# Designing a minibinder against a Neomicrococcus polyketide cyclase

The starting design, a 66-residue minibinder, sat with its third strand paired along a strand of a Neomicrococcus polyketide cyclase and its sheet against the neighbouring helices. Every structure and outcome here was computed, and none was tested experimentally.

Target: MADVWEVISTPELLPEWNPAVSKLERQDKSKRRLVPGDRLDFVPQPPIMGSIHSATAPPAVVTEFRLERVFEWRQPQPGGGMTVRWDFEAVAAGTQVTQTVTLTGLGAKVFAETNGKPFAANFERNARMIPGLEDQARAYRQ

Starting binder: MKITKKATLIISKDGYLLGEYTIEIDDDEATFKHTFIDIYDDEELAFNLLKEAYEDGAEVEIEEIN

The predicted pose of the binder on its target:
């Protein structure tokens, strides 16, 4: 639980295990722990994210951060936005990790129909990279 | 409205990971939901959970990686 949380809650490591993302970085480099309202620079990799993002898209904003339970951020987009939420729950089998990506607004349906399955199918394969990154995640906290 | 449901059991030297995803697409909203469970070394539990996903209607897959 804690190891997976440490990697996923360190936004700068997202490109190391998720090739769909080029950058997710806190704007305030001195910030050690995220809180709601903190800003993140999100840059997706083509072709998975398509043309939904522009080069001038506003920063993502952390909307919820609850230690070992929730990490959520939202990037506003024309007519809607993109929300990425991570939930962590202890279950009988172990730790259940749930990523929920919600797209609203112009182009959301087209993007999902074009890129949805490739985007979703890569997640499990990429998630197995997470255990190898826990030392790097701990370095960001210190 | 389109819904896709799949479960994948990933086997590696670090143990077993069961992943599930659901994609739900409507006219003005799309939701991508991924869930995974890190099961460590409990092979029997891992395969039982995969079987439960199959019985719940998911398309199932097993993948072995280094």
């Amino acid at each position: 639980m804690a190891d997976v949380w440490e990697v996923i809650s360190t936004p700068e490591l997202l490109p190391e295990w998720n090739p769909a993302v080029s950058k997710l970085e806190r704007q305030d480099k001195s910030k050690r722990r995220l809180v709601p309202g903190d800003r993140l620079d999100f840059v997706p990799q083509p072709p998975i994210m398509g043309s939904i993002h522009s080069a001038t898209a506003p920063p993502a904003v952390v909307t919820e951060f609850r230690l070992e339970r929730v990490f959520e951020w939202r990037q506003p987009q024309p007519g809607g936005g993109m929300t990425v939420r991570w939930d962590f729950e202890a279950v009988a089998a172990g730790t259940q990790v749930t990523q929920t990506v919600t797209l609203t607004g112009l182009g959301a349906k087209v993007f999902a129909e074009t890129n949805g399955k490739p985007f979703a199918a890569n997640f499990e394969r990429n998630a197995r990279m997470i255990p190898g990154l826990e030392d790097q995640a701990r370095a960001y906290r210190q | 409205m389109k819904i896709t449901k799949k479960a994948t059991l990933i086997i590696s030297k670090d143990g077993y990971l069961l992943g599930e995803y659901t994609i739900e697409i409507d006219d003005d909203e799309a939701t991508f939901k991924h869930t995974f469970i890190d099961i460590y070394d409990d092979e029997e539990l891992a395969f039982n959970l995969l079987k439960e996903a199959y019985e719940d209607g998911a398309e199932v897959e097993i993948e072995e990686i280094n």

The binder's Ala30, Phe32, His34 and Phe36 made backbone hydrogen bonds to the target's Leu103, Val101, Gln99 and Val97. Each new design was built from the best so far, called the reference, and compared with it. Below, spelled-out residues belong to the binder, and three-letter names to the target unless marked otherwise.

## The paired strand

Design 1 swapped aspartate 27 to tyrosine, phenylalanine 32 to isoleucine, isoleucine 37 to glutamate and glutamate 63 to leucine. The original acids had paired with Lys109 and Arg125, the ring had nestled against Phe111 and Phe119, and isoleucine 37 had touched Gln96. The predicted interface was plausibly far less stable. No reliable pose emerged, perhaps because two salt bridges and an aromatic anchor went at once.

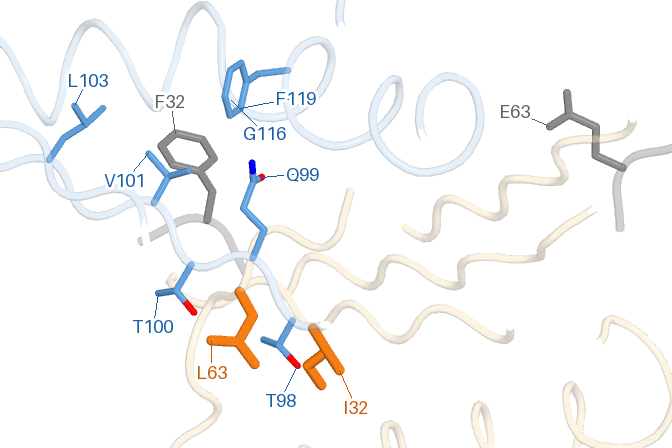
Phenylalanine 32 to isoleucine and glutamate 63 to leucine, overlaid on the earlier pose with Val101 and Phe119 (old side chains gray, new orange, target blue). Only one of the repeated predictions is pictured each time, with dashes for its possible hydrogen bonds; a bond that most other predictions lack is treated as absent in the text.

Design 2 changed serine 12 to alanine, phenylalanine 32 to arginine and glutamate 61 to leucine. Only the phenylalanine had made steady contacts. Modelling suggested enhanced recognition, and this became the reference. The arginine still lay against Phe111 and Phe119 and added hydrogen bonds to Gln99 and the Phe119 backbone. Its long stem may have substituted for the ring, though no swap was isolated.

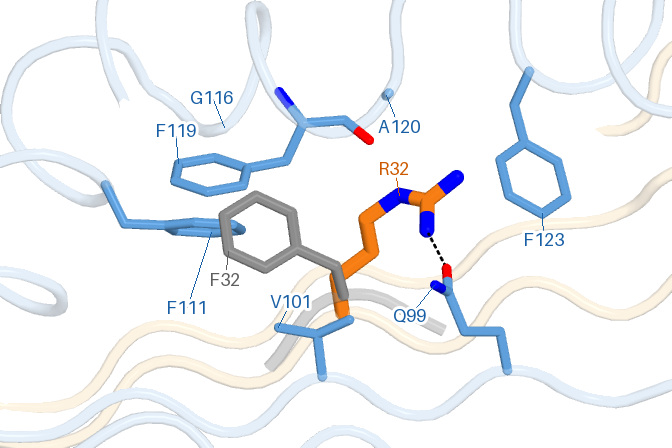
Phenylalanine 32 to arginine, among Gln99, Phe111 and Phe119.

Design 3 swapped threonine 8 and leucine 17 to aspartate, alanine 30 to lysine and arginine 32 to serine. The first two had touched Glu124, the others Phe111. Next to the reference, it was predicted to bind far worse. It could not be placed reliably, possibly because the new acids repelled Glu124 while serine left a gap.

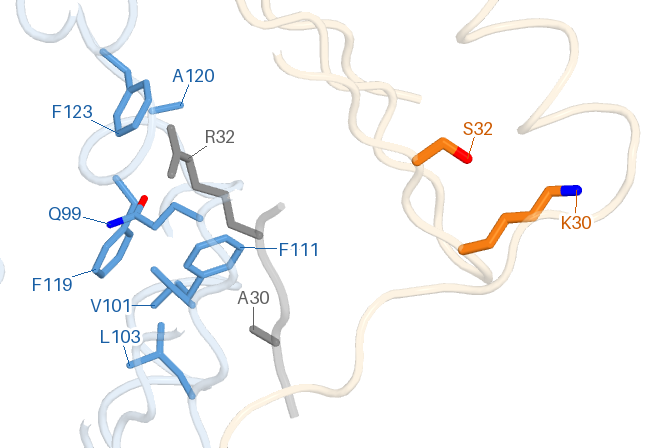
Arginine 32 to serine and alanine 30 to lysine, overlaid on the earlier pose near Phe111 and Phe119.

Design 4 changed only histidine 34 to threonine. The histidine had rested on Phe123 and hydrogen-bonded to Glu124. Predicted binding was severely impaired. No convincing pose remained, suggesting that short, branched threonine could not supply the ring's reach and packing.

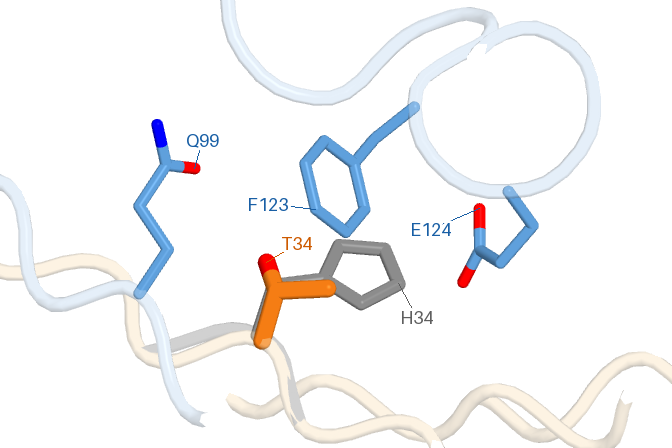
Histidine 34 to threonine, beside Phe123 and Glu124.

Design 5 swapped glutamate 29 to alanine, aspartate 38 to proline and isoleucine 39 to methionine. These had respectively touched Thr102 and Thr104, paired with Arg128 and grazed Ala93. The swaps appeared to impair modelled binding greatly. Without a dependable pose, the cause was unclear.

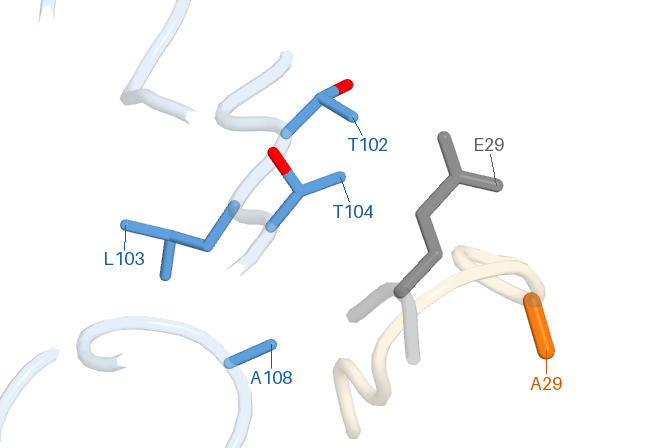
Glutamate 29 to alanine, overlaid on the earlier pose near Thr102 and Thr104.

Design 6 changed glycine 19 to serine, tyrosine 21 to glutamine, arginine 32 to phenylalanine and aspartate 38 to proline. The old residues had respectively brushed Glu124, touched Ala120, bonded to Gln99 and paired with Arg128. The computed interface was plausibly more stable, and all four swaps were kept. The pose shifted, with serine hydrogen-bonding to Glu124, phenylalanine meeting Ala112, Gly116 and Phe119, and proline settling against Val91 and Ala93 through Gln96. Together these may have outweighed the lost bonds.

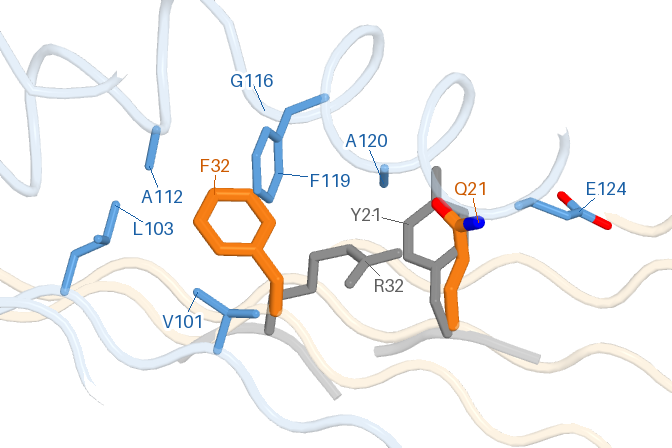
Arginine 32 to phenylalanine and tyrosine 21 to glutamine, with Phe119, Ala120 and Glu124.

Design 7 shortened glutamate 29 to aspartate, where the longer chain had spanned Thr102 and Thr104. The model suggested that this hindered recognition. Only the Thr104 contact survived, so with charge unchanged, reach probably mattered.

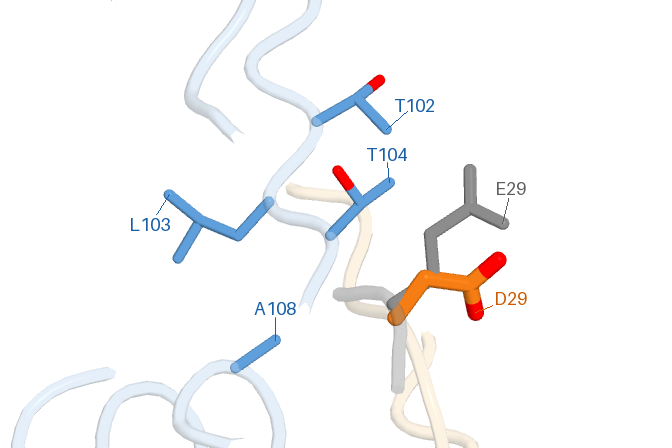
Glutamate 29 to aspartate, beside Thr102 and Thr104.

## The helical face and the Ala93 loop

Design 8 swapped threonine 4 to tyrosine, at a position with no steady contact in the reference. It was predicted to bind better and became the new reference. The tyrosine lay against Lys117, probably because its broad ring could reach the lysine's hydrocarbon stem. Histidine 34 also gained a hydrogen bond to the Ala120 backbone.

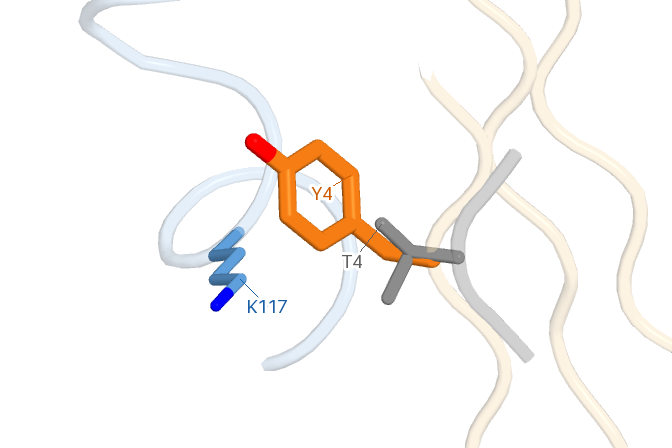
Threonine 4 to tyrosine, beside Lys117.

Design 9 changed serine 19 to glycine, tyrosine 40 to phenylalanine, glutamate 63 to serine and asparagine 66 to valine. Their partners had been Glu124, Ala93, Arg128 and Arg138. Computed binding was badly impaired. Phenylalanine still touched Ala93, but the Glu124 and Arg138 bonds vanished and the Arg128 salt bridge became a hydrogen bond. These polar losses may have added up.

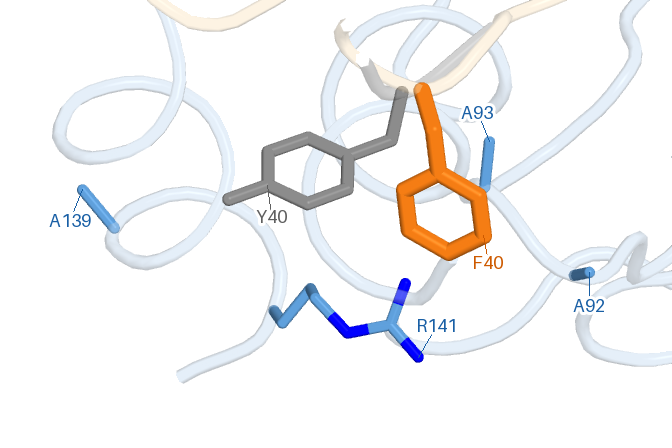
Tyrosine 40 to phenylalanine, near Ala92 and Ala93.

Design 10 swapped just isoleucine 39 to methionine, where the isoleucine had only grazed Ala93. This appeared to weaken predicted binding sharply. Methionine grazed the same residue, while alanine 12 lost Ala137 and Arg138. The local contacts did not explain so large a drop.

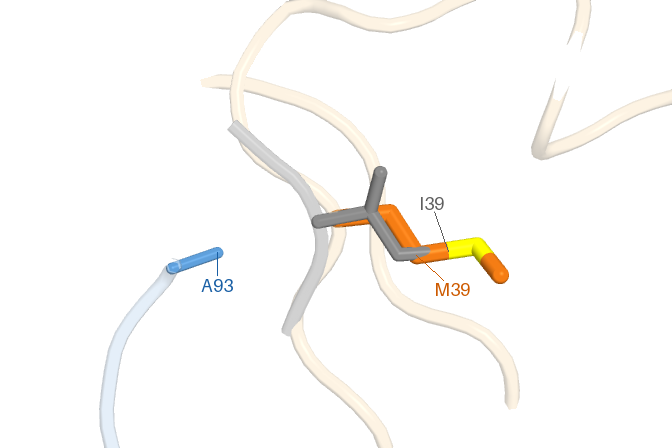
Isoleucine 39 to methionine, near Ala93.

Design 11 changed glutamine 21 to methionine, aspartate 26 to asparagine, aspartate 28 to glutamine and phenylalanine 36 to tryptophan. The first two had skimmed the helices, aspartate 28 had made a backbone bond to Gly105, and the ring had rested on Ala127 and Leu133. The modelled interface was plausibly less stable. Tryptophan reached Arg128, but isoleucine 10 lost that contact and the Gly105 bond disappeared, possibly a poor trade.

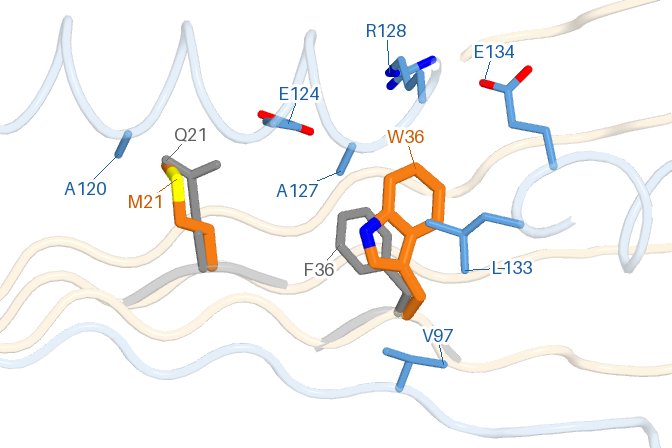
Phenylalanine 36 to tryptophan and glutamine 21 to methionine, with Ala120, Ala127 and Arg128.

Design 12 trimmed isoleucine 25 to valine, where it had touched Lys109, Ala112 and Glu113. Modelling suggested essentially unchanged recognition, and the reference stayed. Valine held only Lys109, but isoleucine 3 picked up the other two, perhaps compensating.

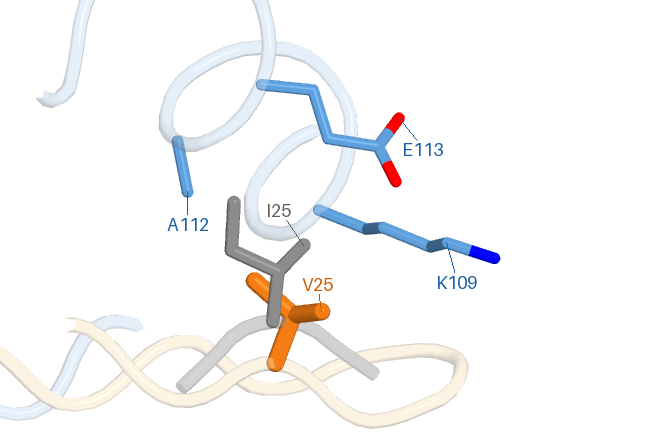
Isoleucine 25 to valine, with Lys109, Ala112 and Glu113.

Design 13 swapped tyrosine 16 to leucine, isoleucine 25 to lysine, glutamate 63 to tyrosine and asparagine 66 to histidine. These had respectively brushed Ala137, leaned on Lys109, paired with Arg128 and bonded to Arg138. Against the reference, it was expected to bind far worse. No trustworthy pose emerged, and both repulsion from Lys109 and the missing salt bridge were possible causes.

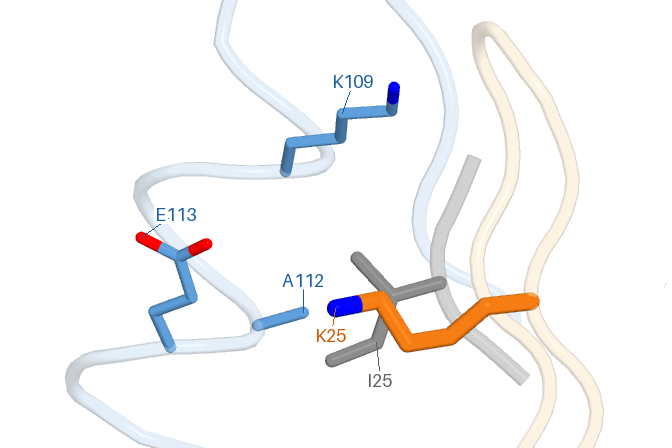
Isoleucine 25 to lysine, with Lys109, Ala112 and Glu113.

Design 14 changed threonine 8 to aspartate, aspartate 26 to asparagine, phenylalanine 36 to glycine and tyrosine 40 to arginine. The first two had skimmed Glu124 and Lys109, the phenylalanine had covered Ala127 and Leu133, and the tyrosine had met Ala93. Predicted binding was heavily impaired. Glycine kept the backbone bond but none of the packing, and the new aspartate sat near like-charged Glu124. Either could have hurt.

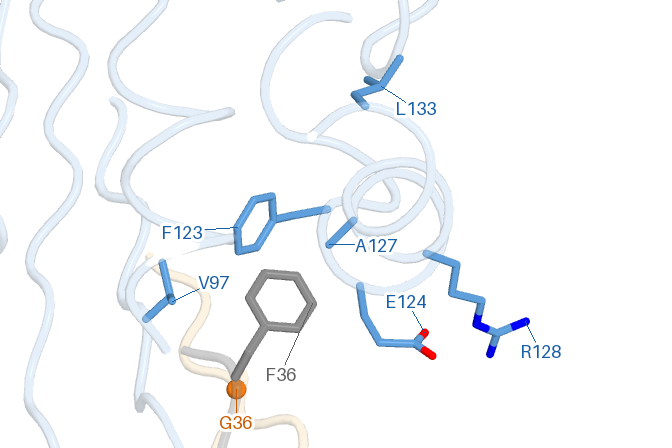
Phenylalanine 36 to glycine, with Val97, Ala127 and Leu133.

## The flanks and the aromatic core

Design 15 swapped aspartate 26 to glutamine, aspartate 27 to glutamate, and alanine 30 and tyrosine 40 to leucine. Aspartate 26 had grazed Lys109 and aspartate 27 had paired with it, while the others had met Leu103 and Ala93. The combination appeared to impair modelled binding. Leucine 30 gained Ala108, Phe111 and Ala112, but positions 25 to 27 let go of Lys109, perhaps displaced by the added bulk.

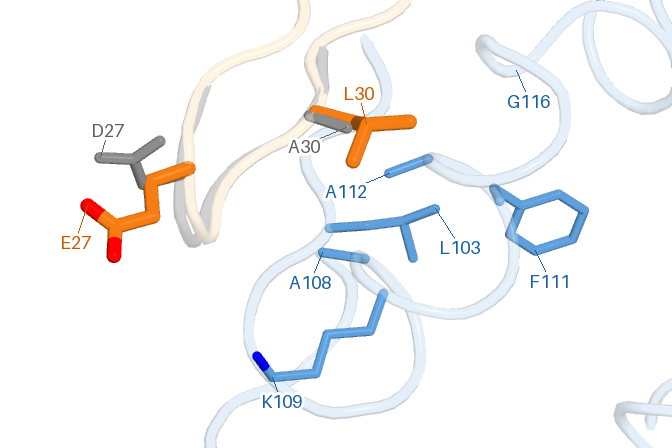
Alanine 30 to leucine and aspartate 27 to glutamate, around Lys109 and Phe111.

Design 16 changed isoleucine 65 to glutamate, where the isoleucine had lain against Glu134 and Arg138. The predicted interface was plausibly much less stable. Glutamate made no lasting contact, and alanine 12 lost Ala137 and Arg138. This patch probably favored a nonpolar group over another acid beside Glu134.

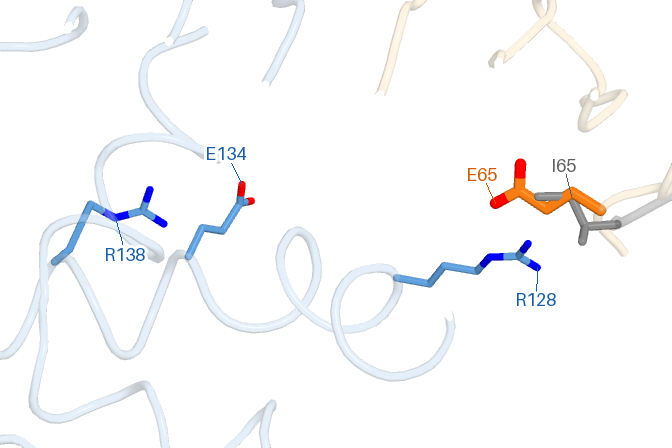
Isoleucine 65 to glutamate, near Glu134 and Arg138.

Design 17 swapped lysine 13 to methionine, serine 19 to lysine, glutamate 29 to leucine and phenylalanine 32 to serine. Lysine 13 had lacked a steady partner, while the others had engaged Glu124, Thr102 and Thr104, and the Phe111 pocket. The model suggested greatly hindered recognition. Lysine 19 formed a salt bridge with Glu124, but serine missed Ala112 and Gly116 and leucine made only glancing contacts. Lost packing may have dominated.

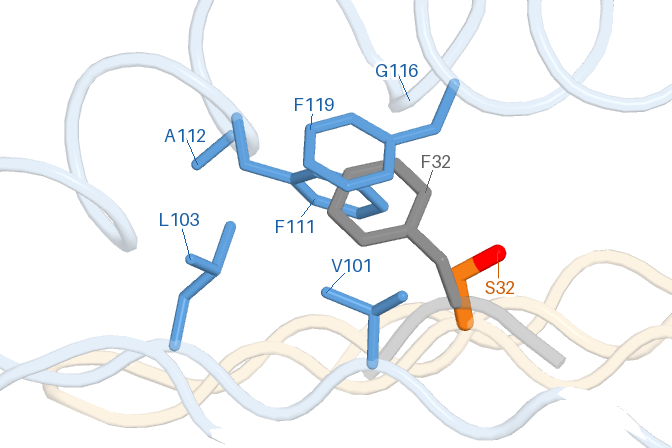
Phenylalanine 32 to serine, among Phe111, Ala112, Gly116 and Phe119.

Design 18 changed lysine 2 to asparagine, leucine 17 to serine, alanine 30 to leucine and phenylalanine 36 to isoleucine. These had respectively paired with Glu113, brushed Leu133, bonded to the Leu103 backbone and covered Ala127 and Leu133. Next to the reference, it was predicted to bind far worse. Leucine added packing against Leu103, but the salt bridge went and neither position 17 nor 36 reached Leu133, probably loosening two regions at once.

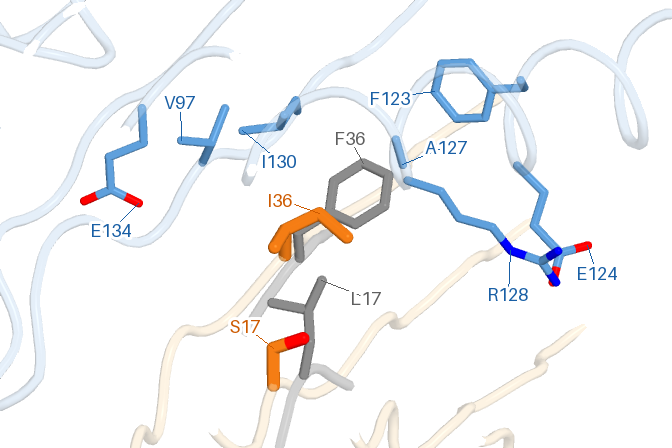
Phenylalanine 36 to isoleucine and leucine 17 to serine, with Val97, Ala127 and Glu134.

Design 19 swapped tyrosine 40 to serine, removing a ring that had touched Ala93. Computed binding was roughly preserved, and the reference stayed. Serine met Tyr140 instead, suggesting that this position did not need a ring.

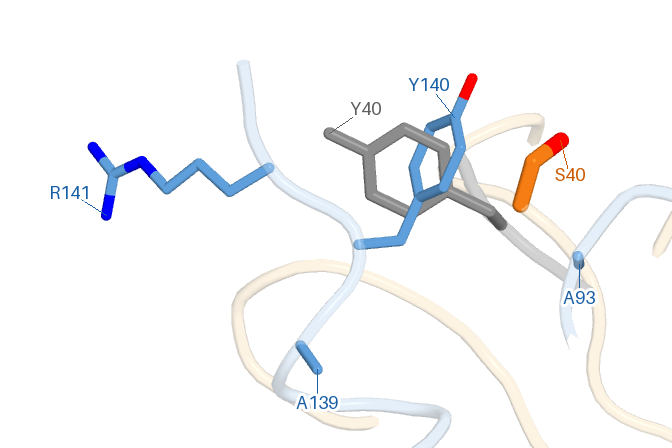
Tyrosine 40 to serine, near Ala93 and Tyr140.

## What this target wants

Design 8 was the overall best, with a confidently modelled interface and far better predicted binding than the start. It carried threonine 4 to tyrosine, serine 12 to alanine, glycine 19 to serine, tyrosine 21 to glutamine, aspartate 38 to proline and glutamate 61 to leucine.

Final binder: MKIYKKATLIIAKDGYLLSEQTIEIDDDEATFKHTFIPIYDDEELAFNLLKEAYEDGAEVLIEEIN

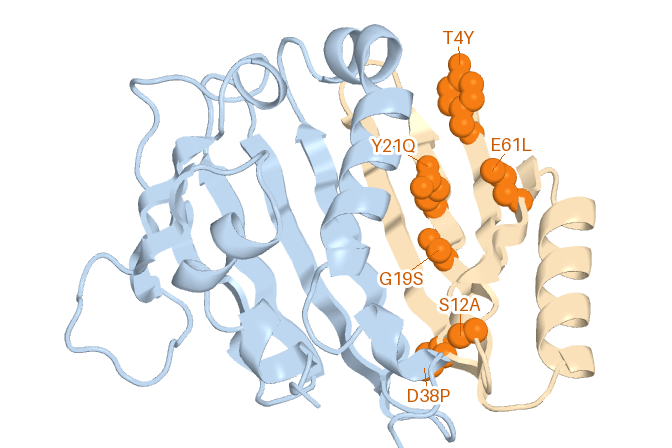
The final complex, with the target pale blue, the binder pale orange and side chains that differ from the start as orange spheres.

The predictions favored a binder strand paired with Val97 through Leu103 and presenting large side chains to the helices: phenylalanine 32 (arginine also served), histidine 34 and phenylalanine 36. Single swaps supported that histidine, an aromatic ring at position 4, glutamate's reach at 29 and isoleucine at 39 and 65. Serine 19 against Glu124, proline 38 against the Ala93 loop, and salt bridges to Lys109, Glu113 and Arg128 looked useful, though only combined swaps tested them.

Valine at 25 and serine at 40 were tolerated. The predictions disfavored designs that shrank the core side chains, pulled the binder's loop off Lys109, or put like charges beside Lys109, Glu124 or Glu134.